The target is a WGR domain-containing protein from Cyanophyceae, possibly just one domain of it, and the binder is an antibody Fv.

Target: MGRIAYQFKLWKSAEWRRGERVYWCEVKQDLFGSWVVLRHWRGVKSGKWGMKETVCESYADAETLFEVVAKRREKRNYVRVEG

Starting design: VH: QVQLVESGAEVKKPGSSVKVSCKASGGFSDDIIVSWVRQAPGRGLEWMGRFVALLDSANYAQNFPGRVTITADKSTSTVYMELRSLTSDDTAVYYCARHNFTSRKRVWGQGTMVTVSS VL: AIRMTQSPSTLSASVGDRVTITCRASQTVNTALAWYQQKPGKAPKLLIYDASLLQSGVPSRFSGSGSGTEFTLTISSLQPDDFATYYCQQYRFKPPSTFGQGTRLEIK

A model of the two together, with the target as the first chain:
């Protein structure tokens, strides 16, 4: 029998900006304790905004995706402003 | 099921280069990471680098400075590892391995023997 | 780079034994630690990922534990098929990934 173990100390988030473009990424656990990566963005010039949730098999996978997202923001000349 | 098929064995002279291919039978998606790992005869596993599809780029172990290039061709679902300036110390089996963010399946190629002899 | 050190380097054991192999990291790898089994002439086979999660199709006699810098692989009751070489791997994204040097498990 398992219990849902919330490891709040492993949860993390960050925000990146480039001009009026804003990008946010968060690692946390959902209601079932599954590791999820949440991504939110808004682009003023395109008029686009959105969000995406990815359920990962493990914390290590969620952390990897978070770091990949972070690196992609840097490659696209975003500046990390929080997290 | 997804299988990784590597190119055939190669015999190379010192100073030359080798390019090993790794083709995924189940296609190529944006959420994959493909790593290259080698093993010299009787030795342990040595990580060489990885291609990250979401970044469309690779990163490498520090002990191959400037000698390794990992690239991908989406149209053929193939990842390549090129090792330059070969020496006899590069004689090894070269494996590709695939992993993605949403699956615990980690799949390995069969290995490619590269022999470097003078 | 994060150095991974396995112990012991070689282990002799009998069928039915409980076997423990350890892996120590020079820096924290959180839970990004995998265990592999390799037999001669074959590619490595994943046993454990995220330090303690059992890969599908791997017998339940295999288990993993630890986080941060110290990790163990345990085989609760050794079977003939388990004689092989075992490797740990840290796979955090930012540092280059690294393997331990391996532990050869031999029949006594």
């Amino acid at each position: 029998m398992g219990r849902i173990a919330y490891q709040f100390k492993l949860w993390k988030s960050a925000e990146w900006r480039r001009g009026e473009r804003v990008y946010w990424c968060e690692v946390k656990q959902d209601l079932f304790g599954s590791w999820v990566v949440l991504r939110h963005w808004r682009g003023v010039k395109s008029g686009k905004w959105g969000m995406k949730e990815t359920v990962c098999e493990s914390y290590a996978d969620a952390e990897t995706l978070f770091e990949v997202v972070a690196k992609r923001r840097e490659k696209r000349n975003y500046v990390r402003v929080e997290g | 099921q997804v299988q990784l098929v590597e190119s055939g064995a190669e015999v190379k002279k010192p100073g030359s280069s080798v390019k090993v291919s790794c083709k995924a039978s189940g296609g190529f998606s944006d959420d994959i990471i493909v790593s290259w790992v080698r093993q010299a005869p009787g030795r342990g596993l040595e990580w060489m680098g990885r291609f990250v599809a979401l970044l469309d780029s690779a990163n490498y172990a520090q002990n191959f400075p400037g000698r390794v290039t990992i690239t991908a061709d989406k149209s053929t679902s193939t990842v390549y590892m090129e090792l330059r300036s070969l020496t006899s110390d590069d004689t090894a089996v070269y494996y590709c391995a695939r992993h993605n963010f949403t699956s615990r399946k980690r799949v390995w190629g069969q290995g490619t023997m590269v022999t470097v002899s003078s | 780079a994060i150095r991974m050190t396995q112990s012991p380097s070689t282990l002799s054991a009998s069928v039915g034994d409980r076997v423990t192999i350890t892996c120590r990291a020079s820096q924290t790898v959180n839970t990004a630690l995998a265990w592999y089994q390799q037999k001669p002439g074959k590619a490595p086979k994943l046993l454990i990922y995220d330090a303690s999660l059992l890969q599908s199709g791997v017998p339940s006699r295999f288990s993993g534990s630890g986080s941060g810098t110290e990790f163990t692989l345990t085989i609760s009751s050794l079977q003939p098929d388990d004689f092989a070489t075992y490797y740990c791997q840290q796979y955090r994204f930012k540092p280059p990934s690294t393997f331990g040097q391996g532990t050869r498990l031999e029949i006594k």

Numbering runs sequentially along each chain, not by an antibody scheme. All structures and binding outcomes here are computed predictions, not measurements.

The starting design sits mainly on the target helix running from Y59 to K75. Heavy-chain V52, L54 and L55 gather around target V68, while heavy-chain F101 covers T64 and L65. Light-chain F93 lies across target T64, E67 and V68, flanked by salt bridges from light-chain R92 to E63 and K94 to E67.

In predicted binding, the first candidate, heavy-chain F101->L + light-chain K94->S, is a large step backward from the starting design. No reliable pose emerges. Leucine offers target T64 and L65 less surface, and serine cannot form a salt bridge with E67, but the two effects cannot be separated.

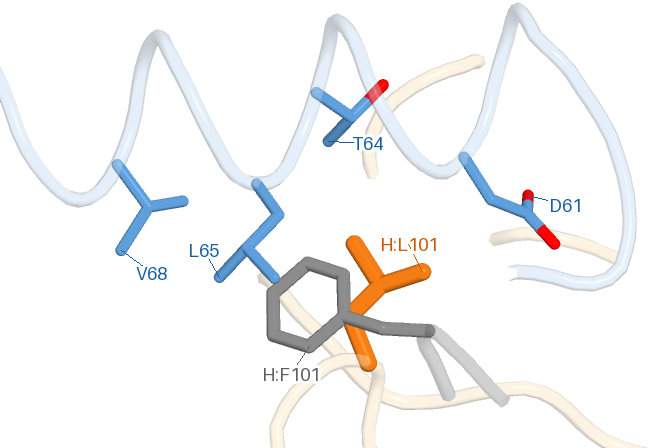
Heavy-chain F101->L near target T64 and L65, with the old side chain gray, the new one orange and target residues blue. The close-ups each come from a single predicted structure, whose polar contacts are dashed; only those that persist from model to model count as bonds in the text.

Introduced into the starting design, heavy-chain L55->F + light-chain R92->Y produces a large predicted loss in binding. The model cannot place this candidate confidently. Phenylalanine may crowd leucine's spot against target V68, K71 and R72, and tyrosine lacks the charge that paired with E63.

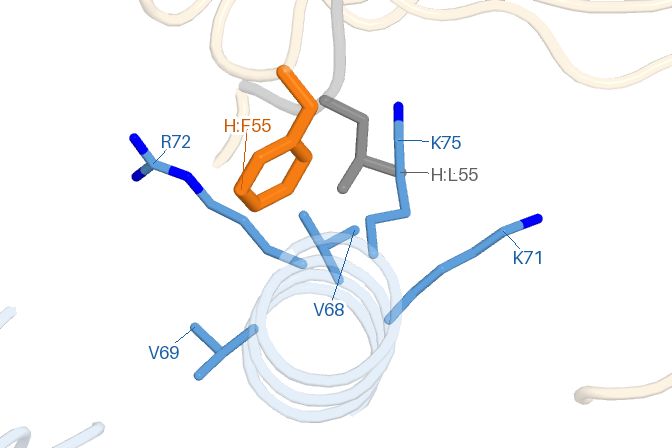
Heavy-chain L55->F, overlaid on the earlier pose, near target V68, K71 and R72.

Predicted binding for light-chain D50->Q + L53->S seems far weaker than for the starting design, and the pose is uncertain. D50 rested against target S58 and hydrogen-bonded to the A60 backbone, a fit that longer, neutral glutamine may not reproduce. L53 only grazed the target.

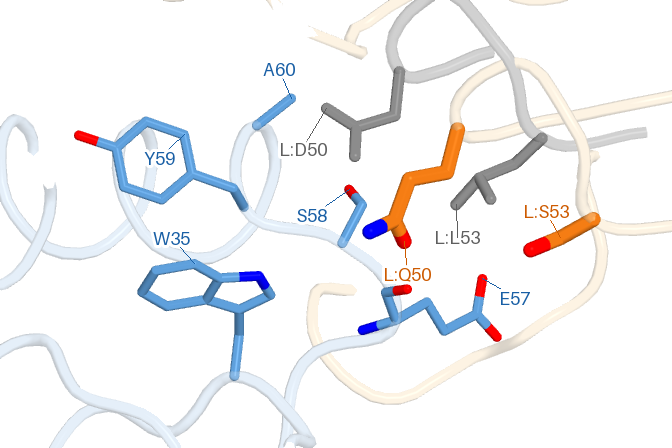
Light-chain D50->Q + L53->S near target E57, S58 and A60.

With heavy-chain L55->F + N100->I + light-chain N30->R, the interface is predicted to bind much worse. No convincing complex forms. Besides repeating the ring at 55, this candidate makes a marginal neighbor of target D61 hydrophobic and replaces the asparagine that hydrogen-bonded to E63.

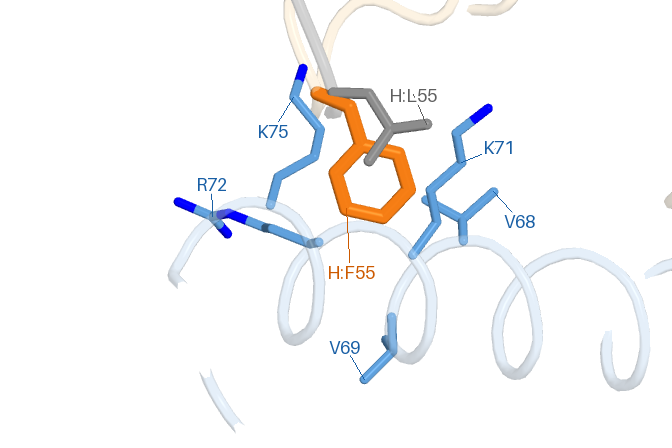
Heavy-chain L55->F, overlaid on the earlier pose, beside target V68, K71 and K75.

Next is heavy-chain L54->T + F101->L + light-chain N30->K. Predicted verdict: a badly impaired binder, with no dependable pose. The heavy-chain side chains touching target V68, T64 and L65 shrink together, possibly thinning the hydrophobic contact. Lysine's potential attraction to target E63 does not rescue the combination.

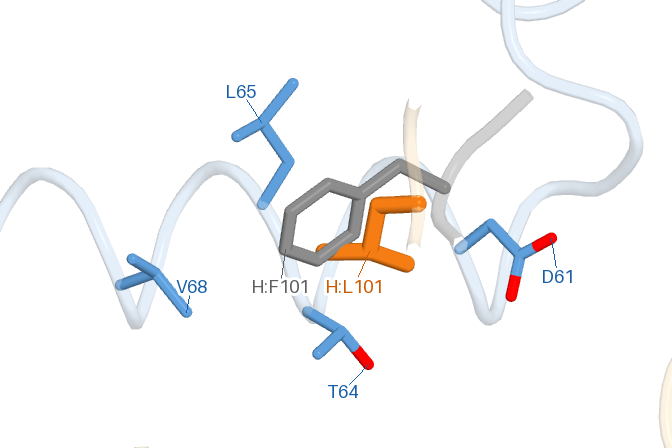
Heavy-chain F101->L beside target D61, T64 and L65.

In modelled binding, heavy-chain T102->R + light-chain R92->Y falls far behind the starting design. T102 only brushed target T54, V55 and E57, and without a trustworthy pose, arginine's fit there is unknown. The salt bridge to target E63 is sacrificed again.

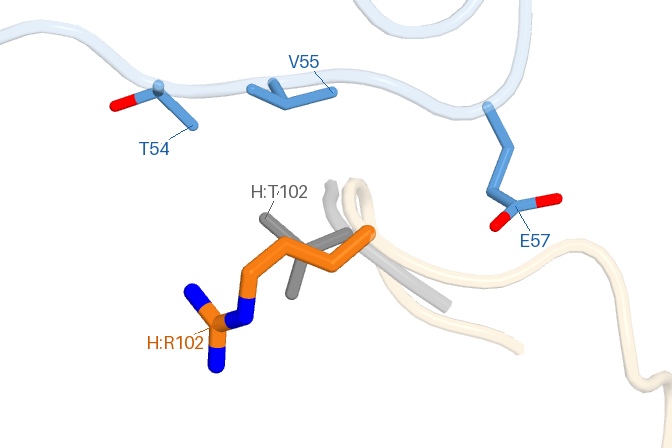
Heavy-chain T102->R near target T54, V55 and E57.

Introducing light-chain A32->S + R92->L produces a predicted loss in binding. Serine, like alanine, only skims target A60, and leucine scarcely reaches E63, where arginine made a salt bridge. Every candidate lacking R92 has fared worse, suggesting that its charge matters, though it never changes alone.

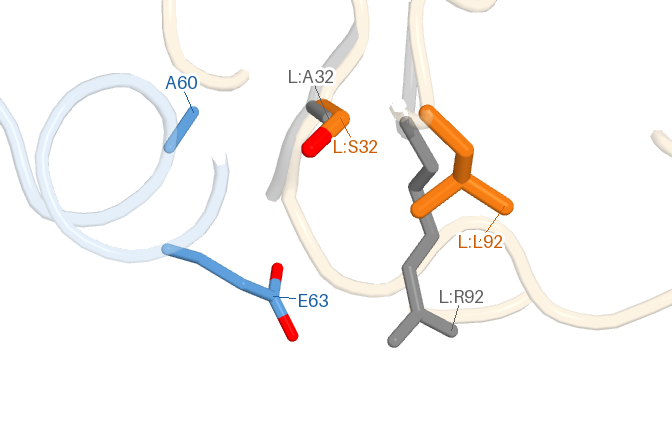
Light-chain A32->S + R92->L near target A60 and E63.

Predicted binding for heavy-chain L54->M + F101->L + light-chain Y91->E seems stronger than for the starting design. Flexible methionine keeps target V68 and also reaches L65 and R72. Leucine holds T64 and L65 and adds D61, while glutamate largely gives up tyrosine's contact with A60. Elsewhere, heavy-chain R104 pairs with target D61, and light-chain N30 leaves E63 for L10 and Y59.

F101->L also appeared in two poor candidates, so its surroundings apparently matter, and no single mutation can claim the gain. All three carry forward in the best design so far.

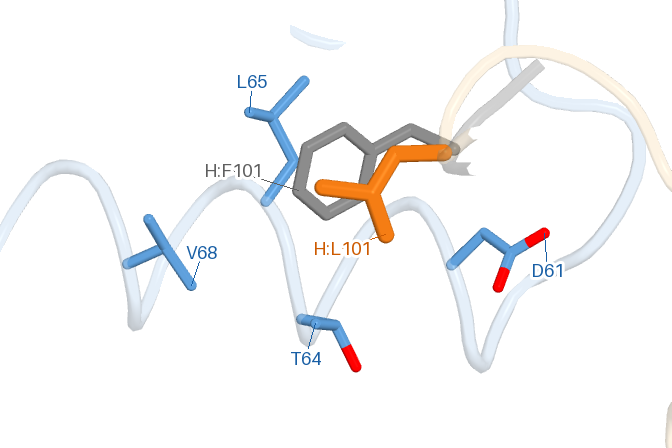
Heavy-chain F101->L among target D61, T64, L65 and V68.

With heavy-chain V52->W + light-chain A32->M + F93->Q, the interface is expected to bind far worse than in the best design so far. Its pose is unresolved. Larger side chains may not fit where valine met target V68 and alanine now meets Y59 and A60. Glutamine also removes the ring covering T64, E67 and V68.

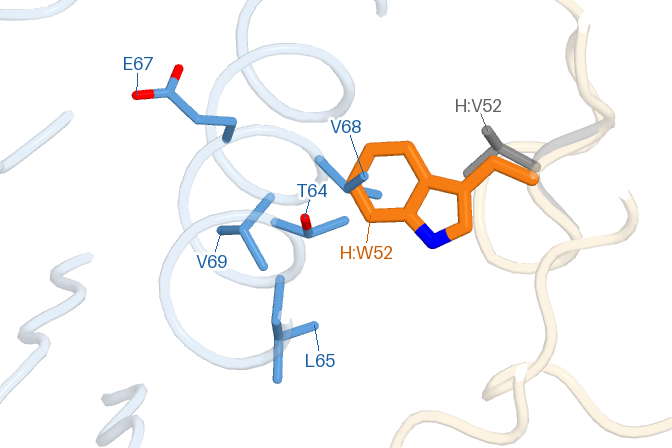
Heavy-chain V52->W, overlaid on the earlier pose, near target L65 and V68.

Next comes heavy-chain D31->Y + V34->F. Predicted verdict: an improved binder. D31 had no lasting target contact, but tyrosine hydrogen-bonds to R39 and lies against T54 and L65, linking the target's strands and helix. Heavy-chain R104 moves its salt bridge from target D61 to E57.

Position 34 makes no stable contact before or after, so tyrosine is the likelier contributor, although an indirect effect of F34 remains possible. Both join the best design so far.

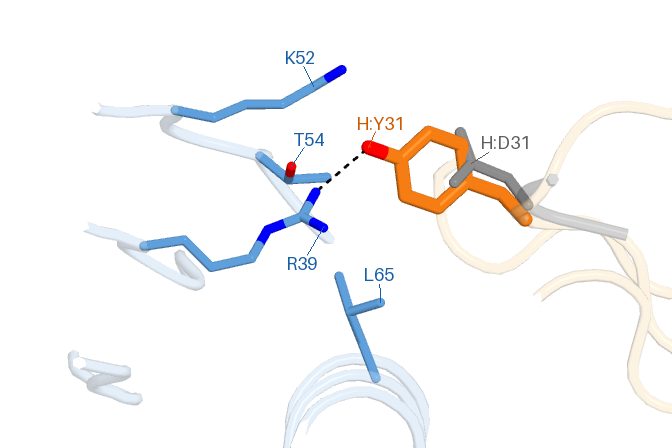
Heavy-chain D31->Y near target R39, T54 and L65.

In predicted binding, heavy-chain T102->A + R104->K + light-chain K94->S is a major step backward from the best design so far. Lysine keeps the charge but not the shape of the arginine paired with target E57. T102 was peripheral and K94 no longer held the target steadily, so with no credible pose, the contacts leave much unexplained.

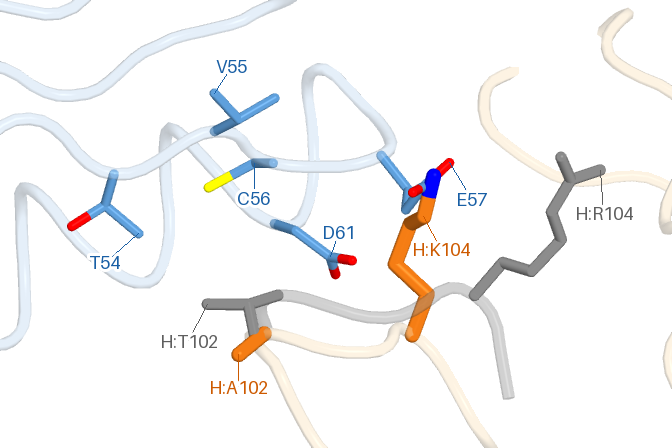
Heavy-chain T102->A + R104->K, overlaid on the earlier pose, near target V55 and E57.

Added to the best design so far, heavy-chain I33->R + L55->F + light-chain L53->W produces a steep predicted loss, with no settled pose. Bulky residues replace glancing contacts with target T64 and E57. Phenylalanine at 55 has now appeared in three poor candidates, making it suspect, though it is never isolated.

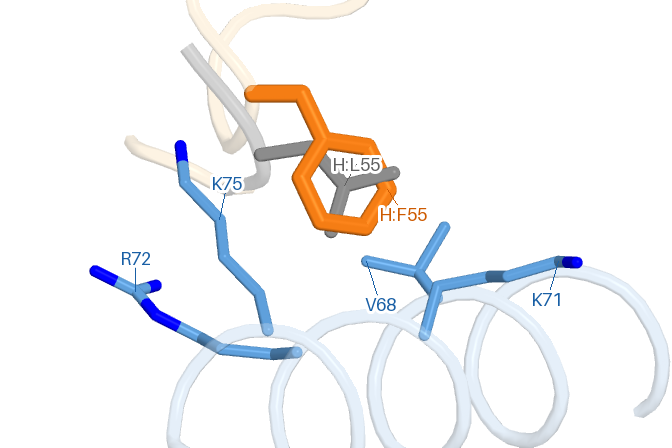
Heavy-chain L55->F near target V68, K71, R72 and K75.

Computed binding for heavy-chain L101->F + S103->K + light-chain N30->D seems weaker than for the best design so far. Phenylalanine touches the same target residues as leucine, and lysine stays peripheral. Aspartate keeps the contacts with target L10 and Y59 but brings negative charge close to E63, a plausible penalty. Heavy-chain Y31 also loses target T54.

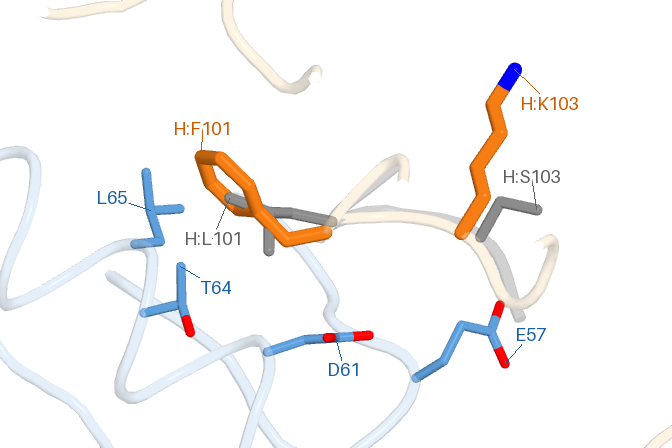
Heavy-chain L101->F + S103->K near target E57, D61 and L65.

With heavy-chain S103->Y + light-chain N30->L + F93->Y, the interface is predicted to bind much worse, and the pose shifts. Y103 finds no steady partner. Leucine cannot keep asparagine's hydrogen bond to target Y59 and ends up against Q7. Y93 leaves the target's T64 to K71 stretch for L10 and Y59, and heavy-chain V52 loses V68.

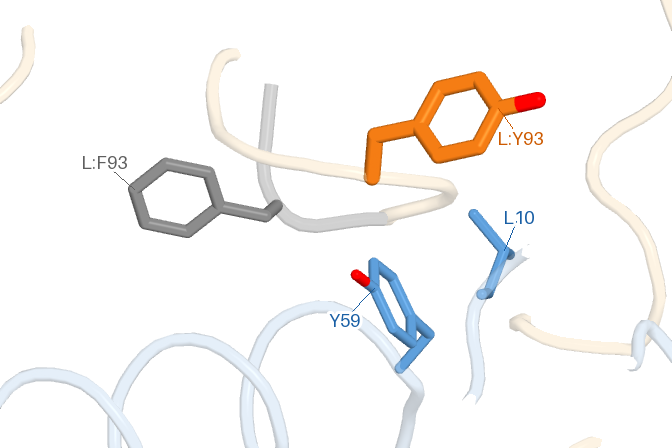
Light-chain F93->Y near target L10 and Y59, with the old binder overlaid on the new pose.

The next candidate is light-chain V29->A + A32->T. Predicted verdict: a severely impaired binder. Alanine loses valine's faint contact with target Y59, and threonine meets S58 instead of Y59 and A60. Light-chain N30 loses its hold on target L10 and Y59, suggesting that its neighbors help position it.

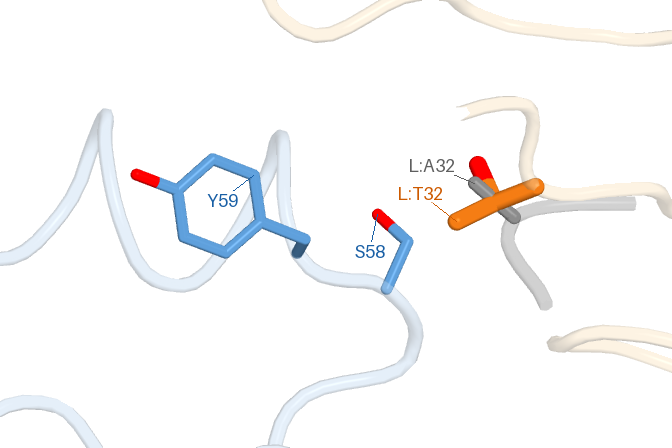
Light-chain A32->T near target S58 and Y59, with the old binder overlaid on the new pose.

In predicted binding, heavy-chain S103->R + R104->I + light-chain L53->A is neither a gain nor a loss, so the best design so far stays. Positions 103 and 53 contribute little either way. Isoleucine gives up the salt bridge to target E57 but still touches it and adds a backbone hydrogen bond, while heavy-chain H99 gains contact with D61. That salt bridge appears replaceable.

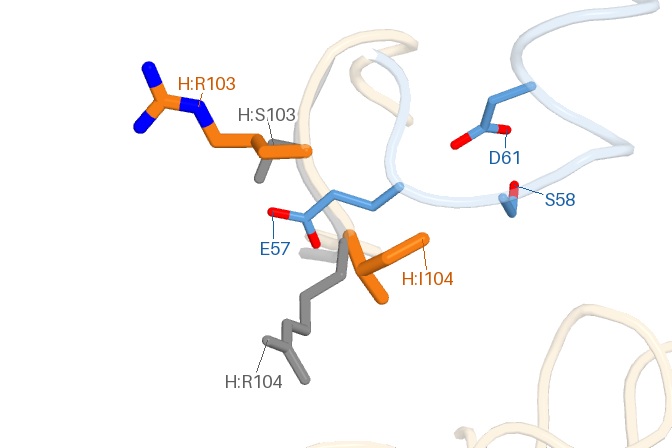
Heavy-chain S103->R + R104->I near target E57 and D61.

Introducing heavy-chain L55->I + R106->S + light-chain T31->E produces no net change in predicted binding, and none is kept. Isoleucine loses target V68 but retains K71, R72 and the backbone hydrogen bond to K75. Serine drops a faint contact with D61, while glutamate hydrogen-bonds to Q7 and leans on Y59. Gains and losses may simply cancel.

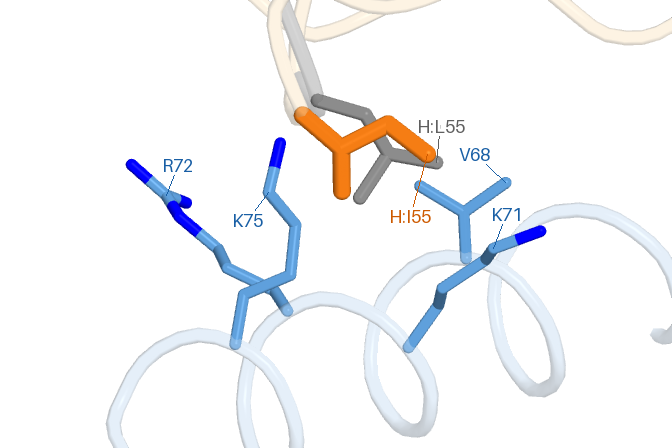
Heavy-chain L55->I near target V68, K71, R72 and K75.

Predicted binding for heavy-chain S29->D + R104->K seems weaker than for the best design so far. Position 29 has no steady contact either way. Lysine trades the salt bridge with target E57 for a hydrogen bond to the V55 backbone, and light-chain A32 loses Y59. Since isoleucine was tolerated at 104, the missing salt bridge is probably not the whole explanation.

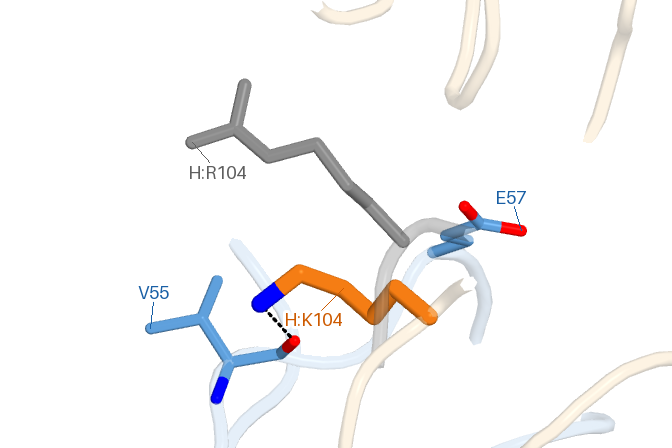
Heavy-chain R104->K near target V55 and E57, with the old binder overlaid on the new pose.

The best design overall carries heavy-chain D31->Y + V34->F + L54->M + F101->L + light-chain Y91->E. Its interface is confidently modelled, and it is predicted to bind far better than the start.

Final design: VH: QVQLVESGAEVKKPGSSVKVSCKASGGFSDYIIFSWVRQAPGRGLEWMGRFVAMLDSANYAQNFPGRVTITADKSTSTVYMELRSLTSDDTAVYYCARHNLTSRKRVWGQGTMVTVSS VL: AIRMTQSPSTLSASVGDRVTITCRASQTVNTALAWYQQKPGKAPKLLIYDASLLQSGVPSRFSGSGSGTEFTLTISSLQPDDFATYYCQQERFKPPSTFGQGTRLEIK

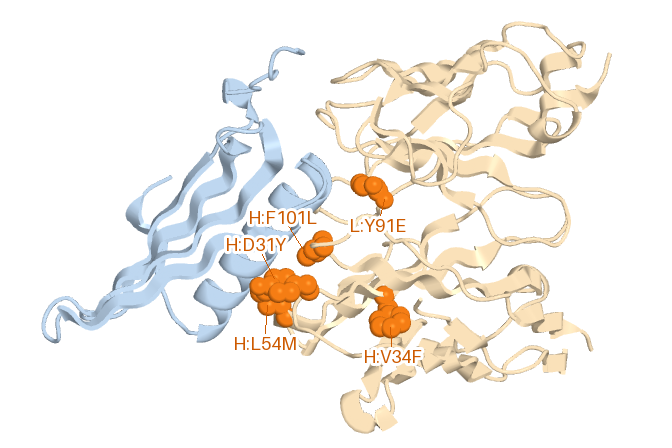
The whole final complex, with the target pale blue, the binder pale orange and side chains that differ from the start as orange spheres.

For this target, the predictions favor hydrophobic cover along the helix from T64 to R72. That means valine at heavy-chain 52, methionine at 54, leucine or isoleucine at 55, leucine at 101 in this setting, and phenylalanine at light-chain 93. Tyrosine at heavy-chain 31 extends the interface to target R39 and T54.

Around that patch, they favor matched polar partners: light-chain R92 for target E63, light-chain N30 for Y59, and light-chain D50 for the backbone of Y59 and A60, with a small alanine at light-chain 32. Heavy-chain D30 and H99 pair with target R72 and D61. Heavy-chain R104 suits E57, though isoleucine can serve.

The predictions argue against large rings at heavy-chain 52 and 55, lysine at heavy-chain 104, negative charge at light-chain 30, and replacing light-chain A32, R92 or F93. Because every mutation came with others, these preferences are inferences from combinations.